Side-chain replacements in a minibinder against DivK

The site on DivK, a bacterial polar-differentiation response regulator, poses a mixed chemical problem. Its helices place hydrophobic side chains among charged ones, while a neighbouring loop exposes backbone groups able to form hydrogen bonds. A binder has to cover nonpolar surface without leaving buried polar groups unpaired.

Target sequence: MSAGAGRGTEFTIKLPWKEQQVQEARTVTAPQHRCRSVLIIEDNVDVAESLRELLELAGHEVEVANSGHEGLALASAKPPEVLLCDIGMPGMDGFAVGRAFRSDVRLKDVFLVALTGYTQPDDVEKVKAAGFDRHLAKPVDLATLRRVLAAED

Starting 76-residue minibinder: SFEEAKQAVLQNLYVLHYDLEGIIDALIMLRLNVKKHIPKSMEGYNELLDDIERTKKEYKEALAAVRRMTRLVEAA

Predicted complex (target, then binder):
């Protein structure tokens, strides 16, 4: 897209003005009602609540922790099926959270998803080494998050 | 046939369902971006957030209605 006077839509391929039809042959699958228990560890309250809202709309049961320590306590009391964990939290890094899950016999099989602001190869290797099954770049693409949670099973 | 018509209607309803989810997702992200990037001192800041929330609630109600329509057609 470029700025310039008098250049609106001058070189575009457009459908015929008053031609027939249009056909919307969109074939999609029935919406899935998979209820998963999800724990979110995210210290930014606004981000955490937005993720909760999206996941609850999709039918999931959601708990939110605003620190790694709170998250581990909640997980120990009620193990989730899925963890979404922000890697860069102060006070307890998300790598330590991932390792703690994998070393606890009740939590070792939880599906671990890292939320990271980093996409460099070194960061991906660290995420995998800490036991995370997937990672998503921030800002989180909500459509991608929906697919990651659907595809896990 | 009735079954073919039923499946055509269900396809329309599934499309509506996913489109409404996308609109709600976009409104969720809009609220996050407003909170992240717009100074709270901006005139109308709280009104903007209130409008986003009201709009999101309306689309959630529409999605609930589409889910009910889908159940009715599936049961037919």
């Amino acid at each position: 897209m470029s700025a310039g006077a008098g250049r609106g839509t001058e070189f575009t391929i457009k459908l015929p003005w008053k031609e027939q039809q249009v056909q919307e042959a969109r074939t999609v699958t029935a919406p899935q009602h998979r209820c998963r228990s999800v724990l979110i560890i995210e210290d930014n309250v606004d981000v955490a609540e937005s993720l909760r809202e999206l996941l609850e709309l999709a039918g999931h049961e959601v708990e939110v922790a605003n620190s790694g320590h709170e998250g581990l306590a909640l997980a120990s009391a009620k193990p989730p099926e899925v963890l979404l964990c922000d890697i860069g939290m102060p006070g307890m890094d998300g790598f330590a959270v991932g390792r703690a899950f994998r070393s606890d016999v009740r939590l070792k099989d939880v599906f671990l998803v890292a939320l990271t602001g980093y996409t460099q190869p070194d960061d991906v290797e660290k995420v995998k080494a800490a036991g995370f099954d997937r990672h998503l770049a921030k800002p989180v693409d909500l459509a991608t998050l929906r697919r990651v949670l659907a595809a896990e099973d | 046939s009735f079954e073919e018509a039923k499946q055509a209607v269900l396809q329309n309803l599934y499309v509506l369902h996913y489109d409404l989810e996308g609109i709600i997702d976009a409104l969720i992200m809009l609220r996050l971006n407003v909170k992240k990037h717009i100074p709270k001192s901006m005139e109308g800041y709280n009104e903007l957030l209130d409008d986003i929330e009201r709009t999101k609630k309306e689309y959630k109600e529409a999605l609930a209605a589409v889910r009910r329509m889908t159940r009715l057609v599936e049961a037919a």

All structures and binding outcomes described here were computed, and none was measured. In the starting model, the binder's first helix made most of the contacts, with support from the second. Each variant was made from the running best, initially the starting design, and compared with it.

The first replacement, Arg31→Ala, removed a first-helix side chain that only grazed target Ser50. Computed binding was essentially unchanged, and the starting design stayed in place. Alanine made no lasting contact, suggesting that arginine had contributed little in this pose.

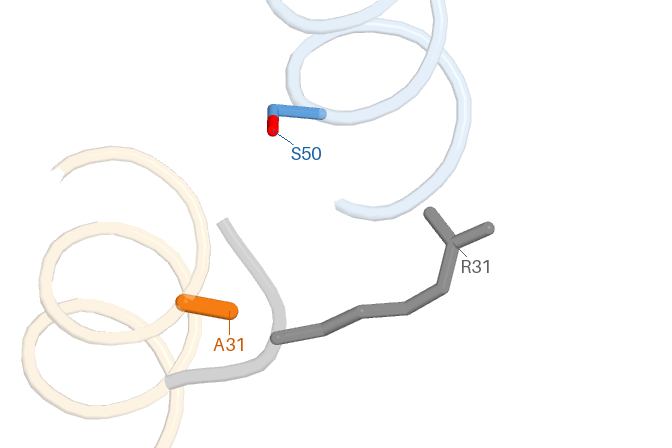
Binder Arg31→Ala beside target Ser50, with the old side chain in gray, the new one in orange and the target in blue. Dashes in these pictures mark polar contacts in a single prediction; the text counts only contacts that most of the models share.

Tyr14→Arg and Lys56→Met were made together. Tyr14, on the first helix, lay against the target loop from Val28 to Pro31, and Lys56, on the second, formed a salt bridge with target Glu53. The pair was predicted to weaken binding and was dropped. Arginine kept only target Ala30, methionine hardly reached the glutamate, and binder Gln11 and Tyr18 lost hydrogen bonds to the loop backbone. Either replacement could have been responsible.

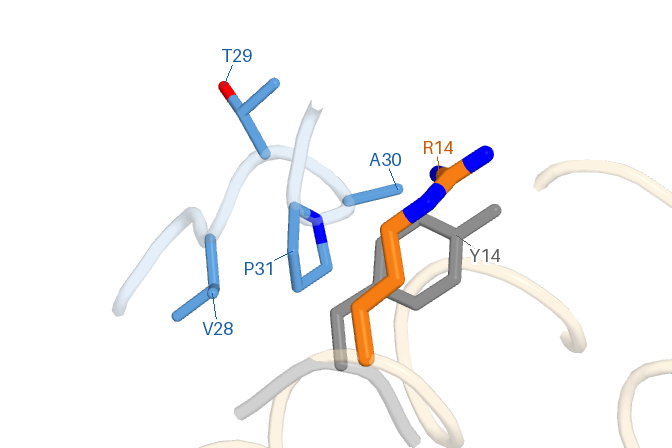
Binder Tyr14→Arg with target Val28, Thr29, Ala30 and Pro31.

Ile24→Val shortened a first-helix residue resting on target Leu57. It was predicted to be tolerated but was not adopted. Valine still reached that leucine, which probably preserved the useful hydrophobic contact.

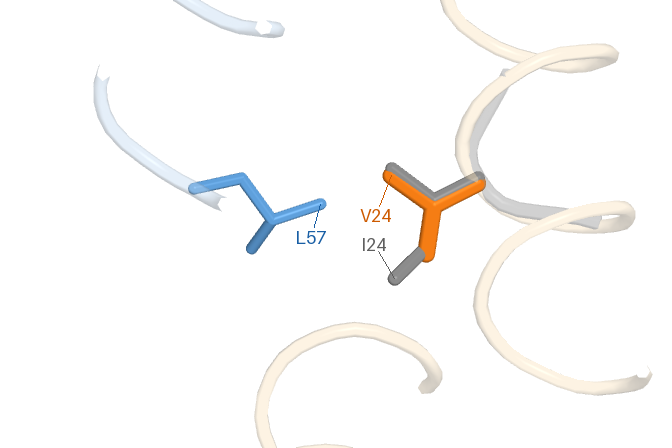
Binder Ile24→Val beside target Leu57.

Lys56→His altered a salt-bridge partner of target Glu53. Computed binding went down, so lysine stayed. Histidine, shorter and mostly uncharged, only brushed the glutamate, and binder Lys60 lost its own bridge to it. Poorer charge pairing was a plausible cause.

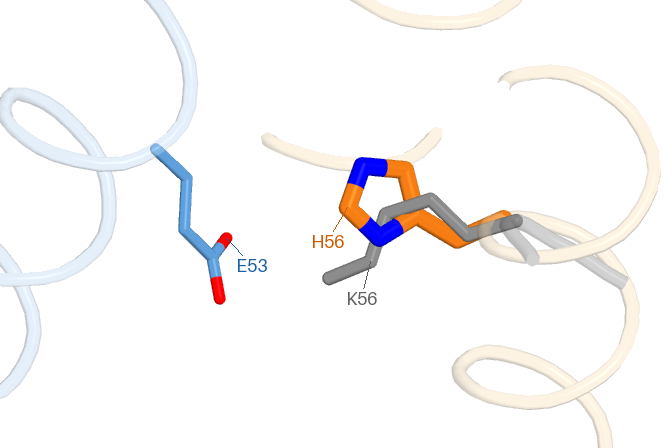
Binder Lys56→His beside target Glu53.

Leu63→Met changed a second-helix residue that leaned on target Leu57. Predicted binding held about level, and the running best stood. Methionine made the same contact, apparently serving as an equivalent nonpolar partner.

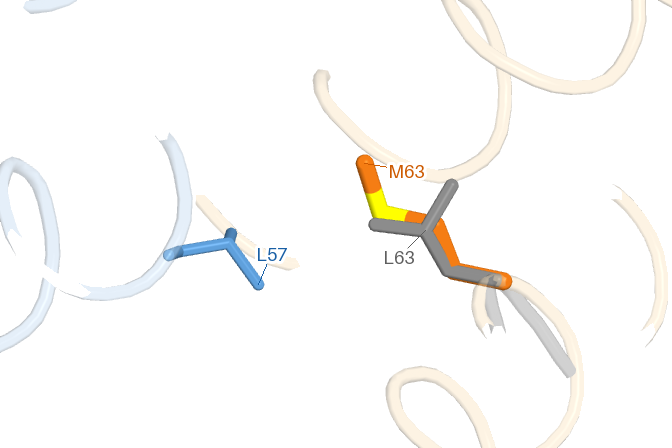
Binder Leu63→Met beside target Leu57.

Leu32→Ile reshaped a first-helix side chain that touched target Asp46, Val47 and Ser50. It was predicted to impair binding and was discarded. Isoleucine retained only the serine contact, and binder Ile28 parted from target Leu54. Branching nearer the backbone probably fitted this surface less well.

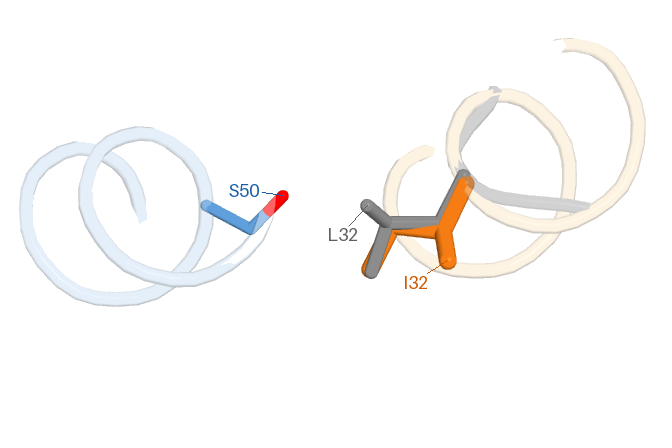
Binder Leu32→Ile beside target Ser50.

Lys60→Leu replaced a second-helix residue that lay against target Glu53 and formed a salt bridge with it. The replacement was predicted to strengthen binding, and this variant became the running best. Leucine itself only skimmed target Leu57, but the pose shifted. Binder Glu21 now met target Leu57 and Leu142, while binder Asp25 reached target Leu54 and gave up its bridge to target Arg146. The gain may have come from this reseating of the first helix on the target's leucines.

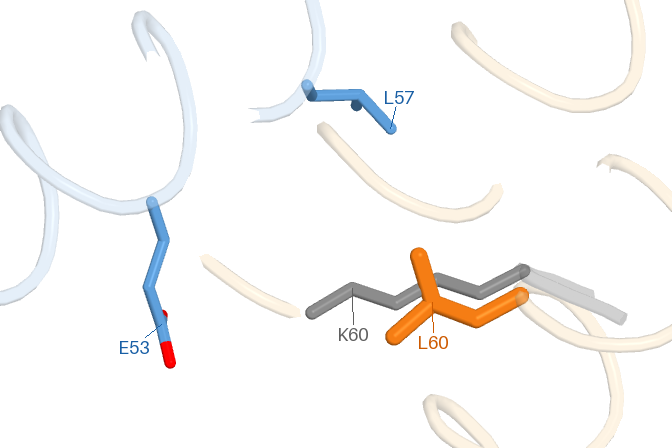
Binder Lys60→Leu with target Glu53 and Leu57.

Arg67→Asn shortened a second-helix residue hydrogen-bonded to the backbone of target Leu57. Computed binding scarcely moved, and arginine was kept. Asparagine found no steady partner, so the hydrogen bond appeared dispensable.

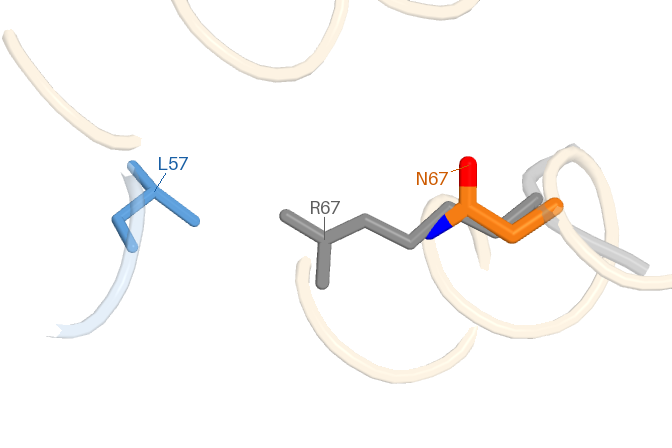
Binder Arg67→Asn beside target Leu57.

Glu21→Phe and Ile28→Asn were combined in the first helix. Glu21 had touched target Leu57 and Leu142 and paired with target Arg146, while Ile28 had covered target Ser50 and Leu54. The variant was predicted to be severely damaging and was rejected. No reliable pose emerged, so its contacts could not be read. Removing a counter-charge and placing an amide over nonpolar surface were both possible causes.

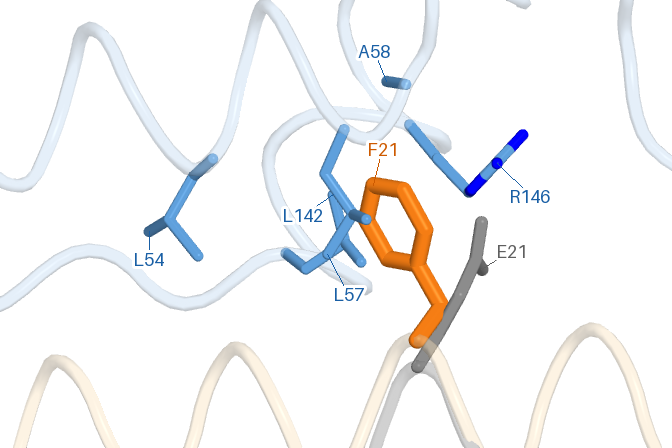
Binder Glu21→Phe with target Leu54, Leu57, Leu142 and Arg146.

Leu72→Glu put a charge at a second-helix position with no persistent target contact. Computed binding fell, and leucine remained. Glutamate did not engage the target either, but the pose moved and binder Glu21 left target Leu57 and Leu142. Direct contacts did not explain this, although disturbed packing within the binder might.

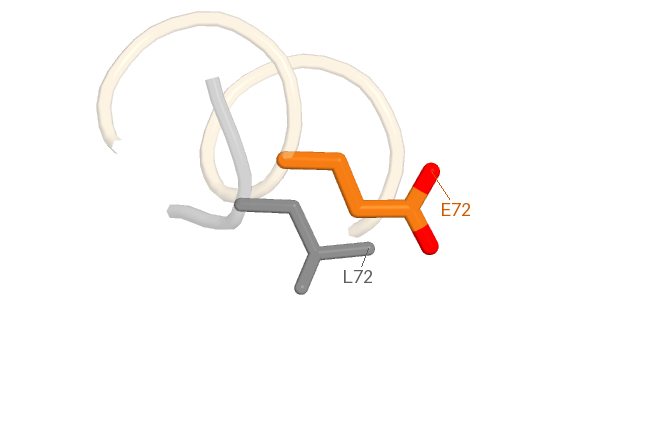
Binder Leu72→Glu, with no target residue near enough to draw.

Tyr14→Arg was next paired with Met29→Trp. Tyr14 covered the target loop, whereas Met29, also on the first helix, lightly touched target Leu54, Pro139 and Val140. The combination was predicted to impair binding and was set aside. Tryptophan settled against the proline and valine, but arginine barely reached target Ala30, and binder Gln11, His17 and Tyr18 lost loop contacts in a shifted pose. Those losses probably outweighed any added packing, though neither replacement was isolated.

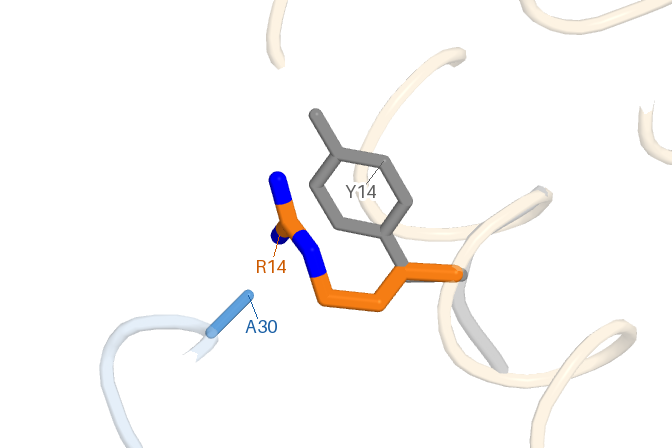
Binder Tyr14→Arg beside target Ala30.

Met29→Ala trimmed the same lightly engaged methionine, while Leu32→Phe enlarged the residue lying on target Asp46 and Val47. Together they were predicted to weaken binding, and neither was kept. Alanine lost touch with the target, and phenylalanine held only the valine. The result was consistent with a preference for leucine's shape at position 32, but the missing methionine may also have mattered.

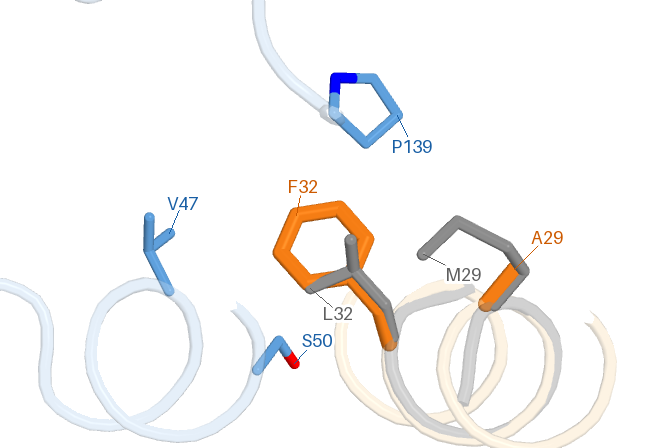
Binder Leu32→Phe and Met29→Ala with target Val47, Ser50 and Pro139.

Lys35→Arg exchanged the first-helix residue that formed a salt bridge with target Asp46. Computed binding went down sharply, and lysine was retained. Arginine kept that bridge and added another to target Glu49, yet the binder shifted and its Glu21 came off target Leu57 and Leu142. Accommodating the larger charged group may have undone the seating gained with Leu60.

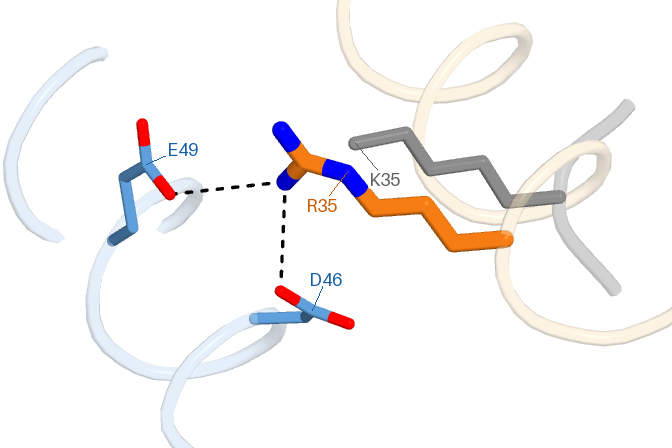
Binder Lys35→Arg with target Asp46 and Glu49.

Tyr14→Met, made alone, removed the ring spanning target Val28 to Pro31. It was predicted to weaken binding greatly and went no further. Methionine held only the valine, the pose changed, and binder Gln11, His17 and Tyr18 again lost loop contacts. A flexible nonpolar chain seemed unable to replace a broad ring that also helped its neighbours stay on the loop.

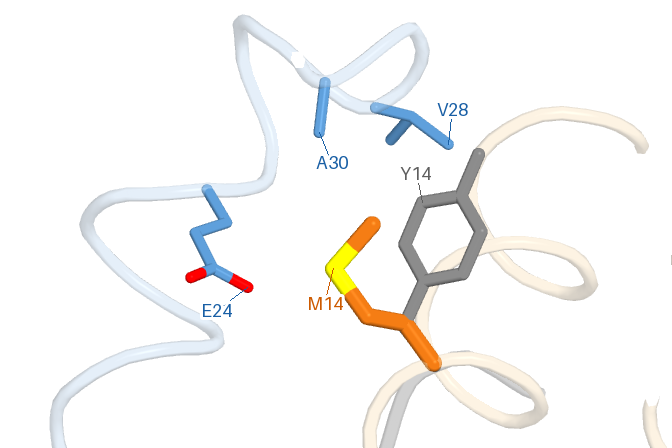
Binder Tyr14→Met with target Glu24, Val28 and Ala30.

His17→Thr and Asp25→Glu were introduced together in the first helix. His17 had rested on target Pro31. Asp25 had contacted target Leu54, Asp141 and Leu142, with a hydrogen bond to the Leu142 backbone. The pair was predicted to improve binding and was carried forward with Leu60 as the running best. Threonine only grazed the proline, while glutamate kept all of aspartate's contacts, including its close approach to the like-charged target Asp141. In the adjusted pose, binder Val15 and Asp19 engaged target Arg26, and binder Ile28 regained target Glu53, although binder Tyr14 and Glu21 lost some packing. The benefit probably arose from repositioning and could not be assigned to either replacement alone.

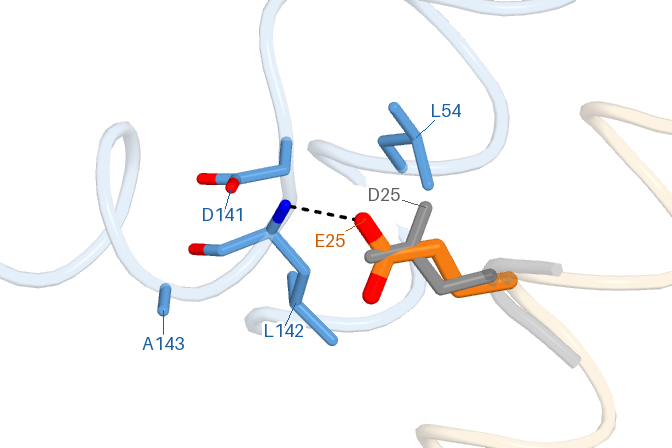
Binder Asp25→Glu with target Leu54, Asp141, Leu142 and Ala143.

Lys35→Phe was combined with Leu63→Met. Lys35 still paired with target Asp46, while Leu63 now only brushed target Leu57. Computed binding dropped steeply, and the variant was discarded. Its pose was too uncertain to describe. Because Leu63→Met had been tolerated earlier, albeit in another background, replacing the salt bridge with an uncharged ring was the likelier cause.

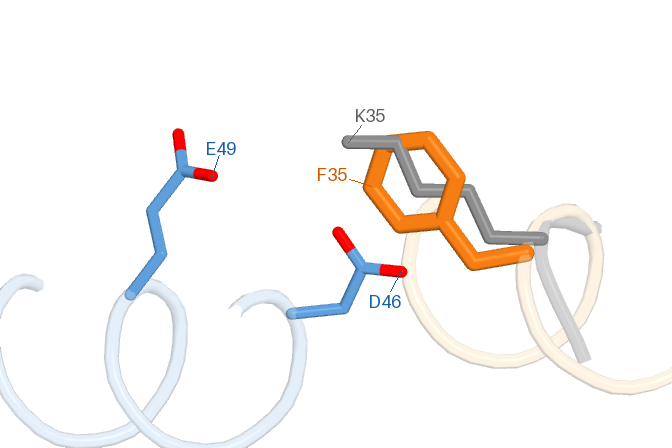
Binder Lys35→Phe with target Asp46 and Glu49.

Tyr18→His changed a first-helix ring that touched target Val28 and Pro31 and hydrogen-bonded to the backbone of target Thr29. It was predicted to be tolerated, leaving the running best as it was. Histidine kept only the valine contact, suggesting that a smaller ring sufficed here.

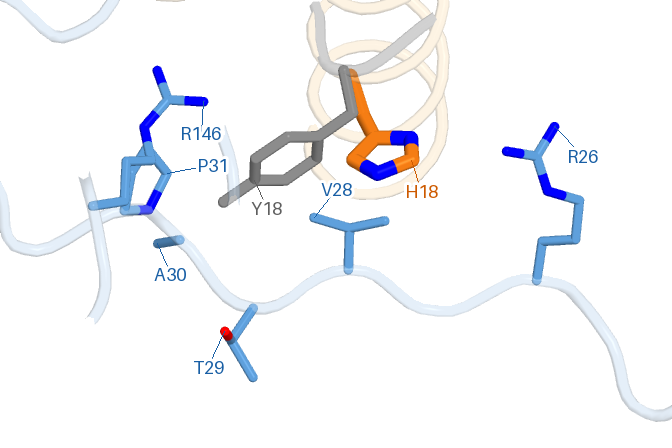
Binder Tyr18→His with target Val28, Thr29, Ala30 and Pro31.

The best design overall carried His17→Thr, Asp25→Glu and Lys60→Leu, and its predicted binding was far better than that of the starting design.

Final sequence: SFEEAKQAVLQNLYVLTYDLEGIIEALIMLRLNVKKHIPKSMEGYNELLDDIERTKKEYLEALAAVRRMTRLVEAA

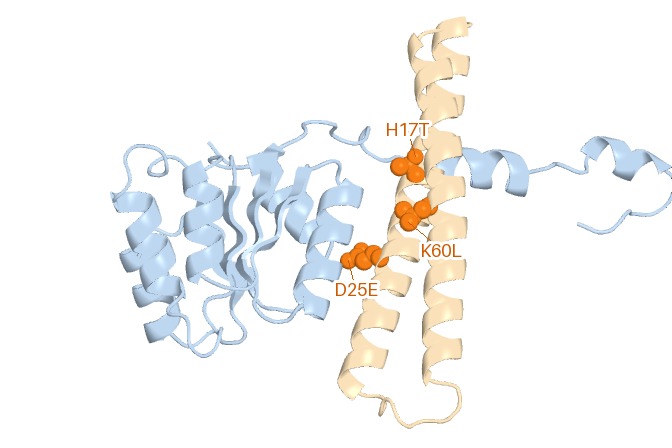
The final complex, with the target in pale blue, the binder in pale orange and side chains that differ from the start as orange spheres.

The predictions favored a binder whose first helix was held at both ends of the site. At one end, they favored tyrosine at position 14 over the target's Val28 to Pro31 loop, accompanied by binder Gln11, Val15, Asp19 and either tyrosine or histidine at 18. At the other, they favored binder Leu32 against target Asp46 and Val47, with Lys35 paired to the aspartate. Between these, the best model placed binder Glu21, Ile24, Glu25 and Ile28 over the target's leucines, with Glu21 bridging to target Arg146. On the second helix, lysine was preferred at 56, opposite target Glu53, but leucine at 60. Binder positions 24, 31, 63 and 67 tolerated the single replacements tried, although Arg31 engaged target Ser50 and Glu53 in the final model and was not retested there.

The predictions argued against losing the ring at 14, reshaping Leu32, exchanging Lys35 even for arginine, charging position 72, or combining an aromatic residue at 21 with a polar one at 28. Overall, they appeared to reward good seating of the first helix more than additional salt bridges.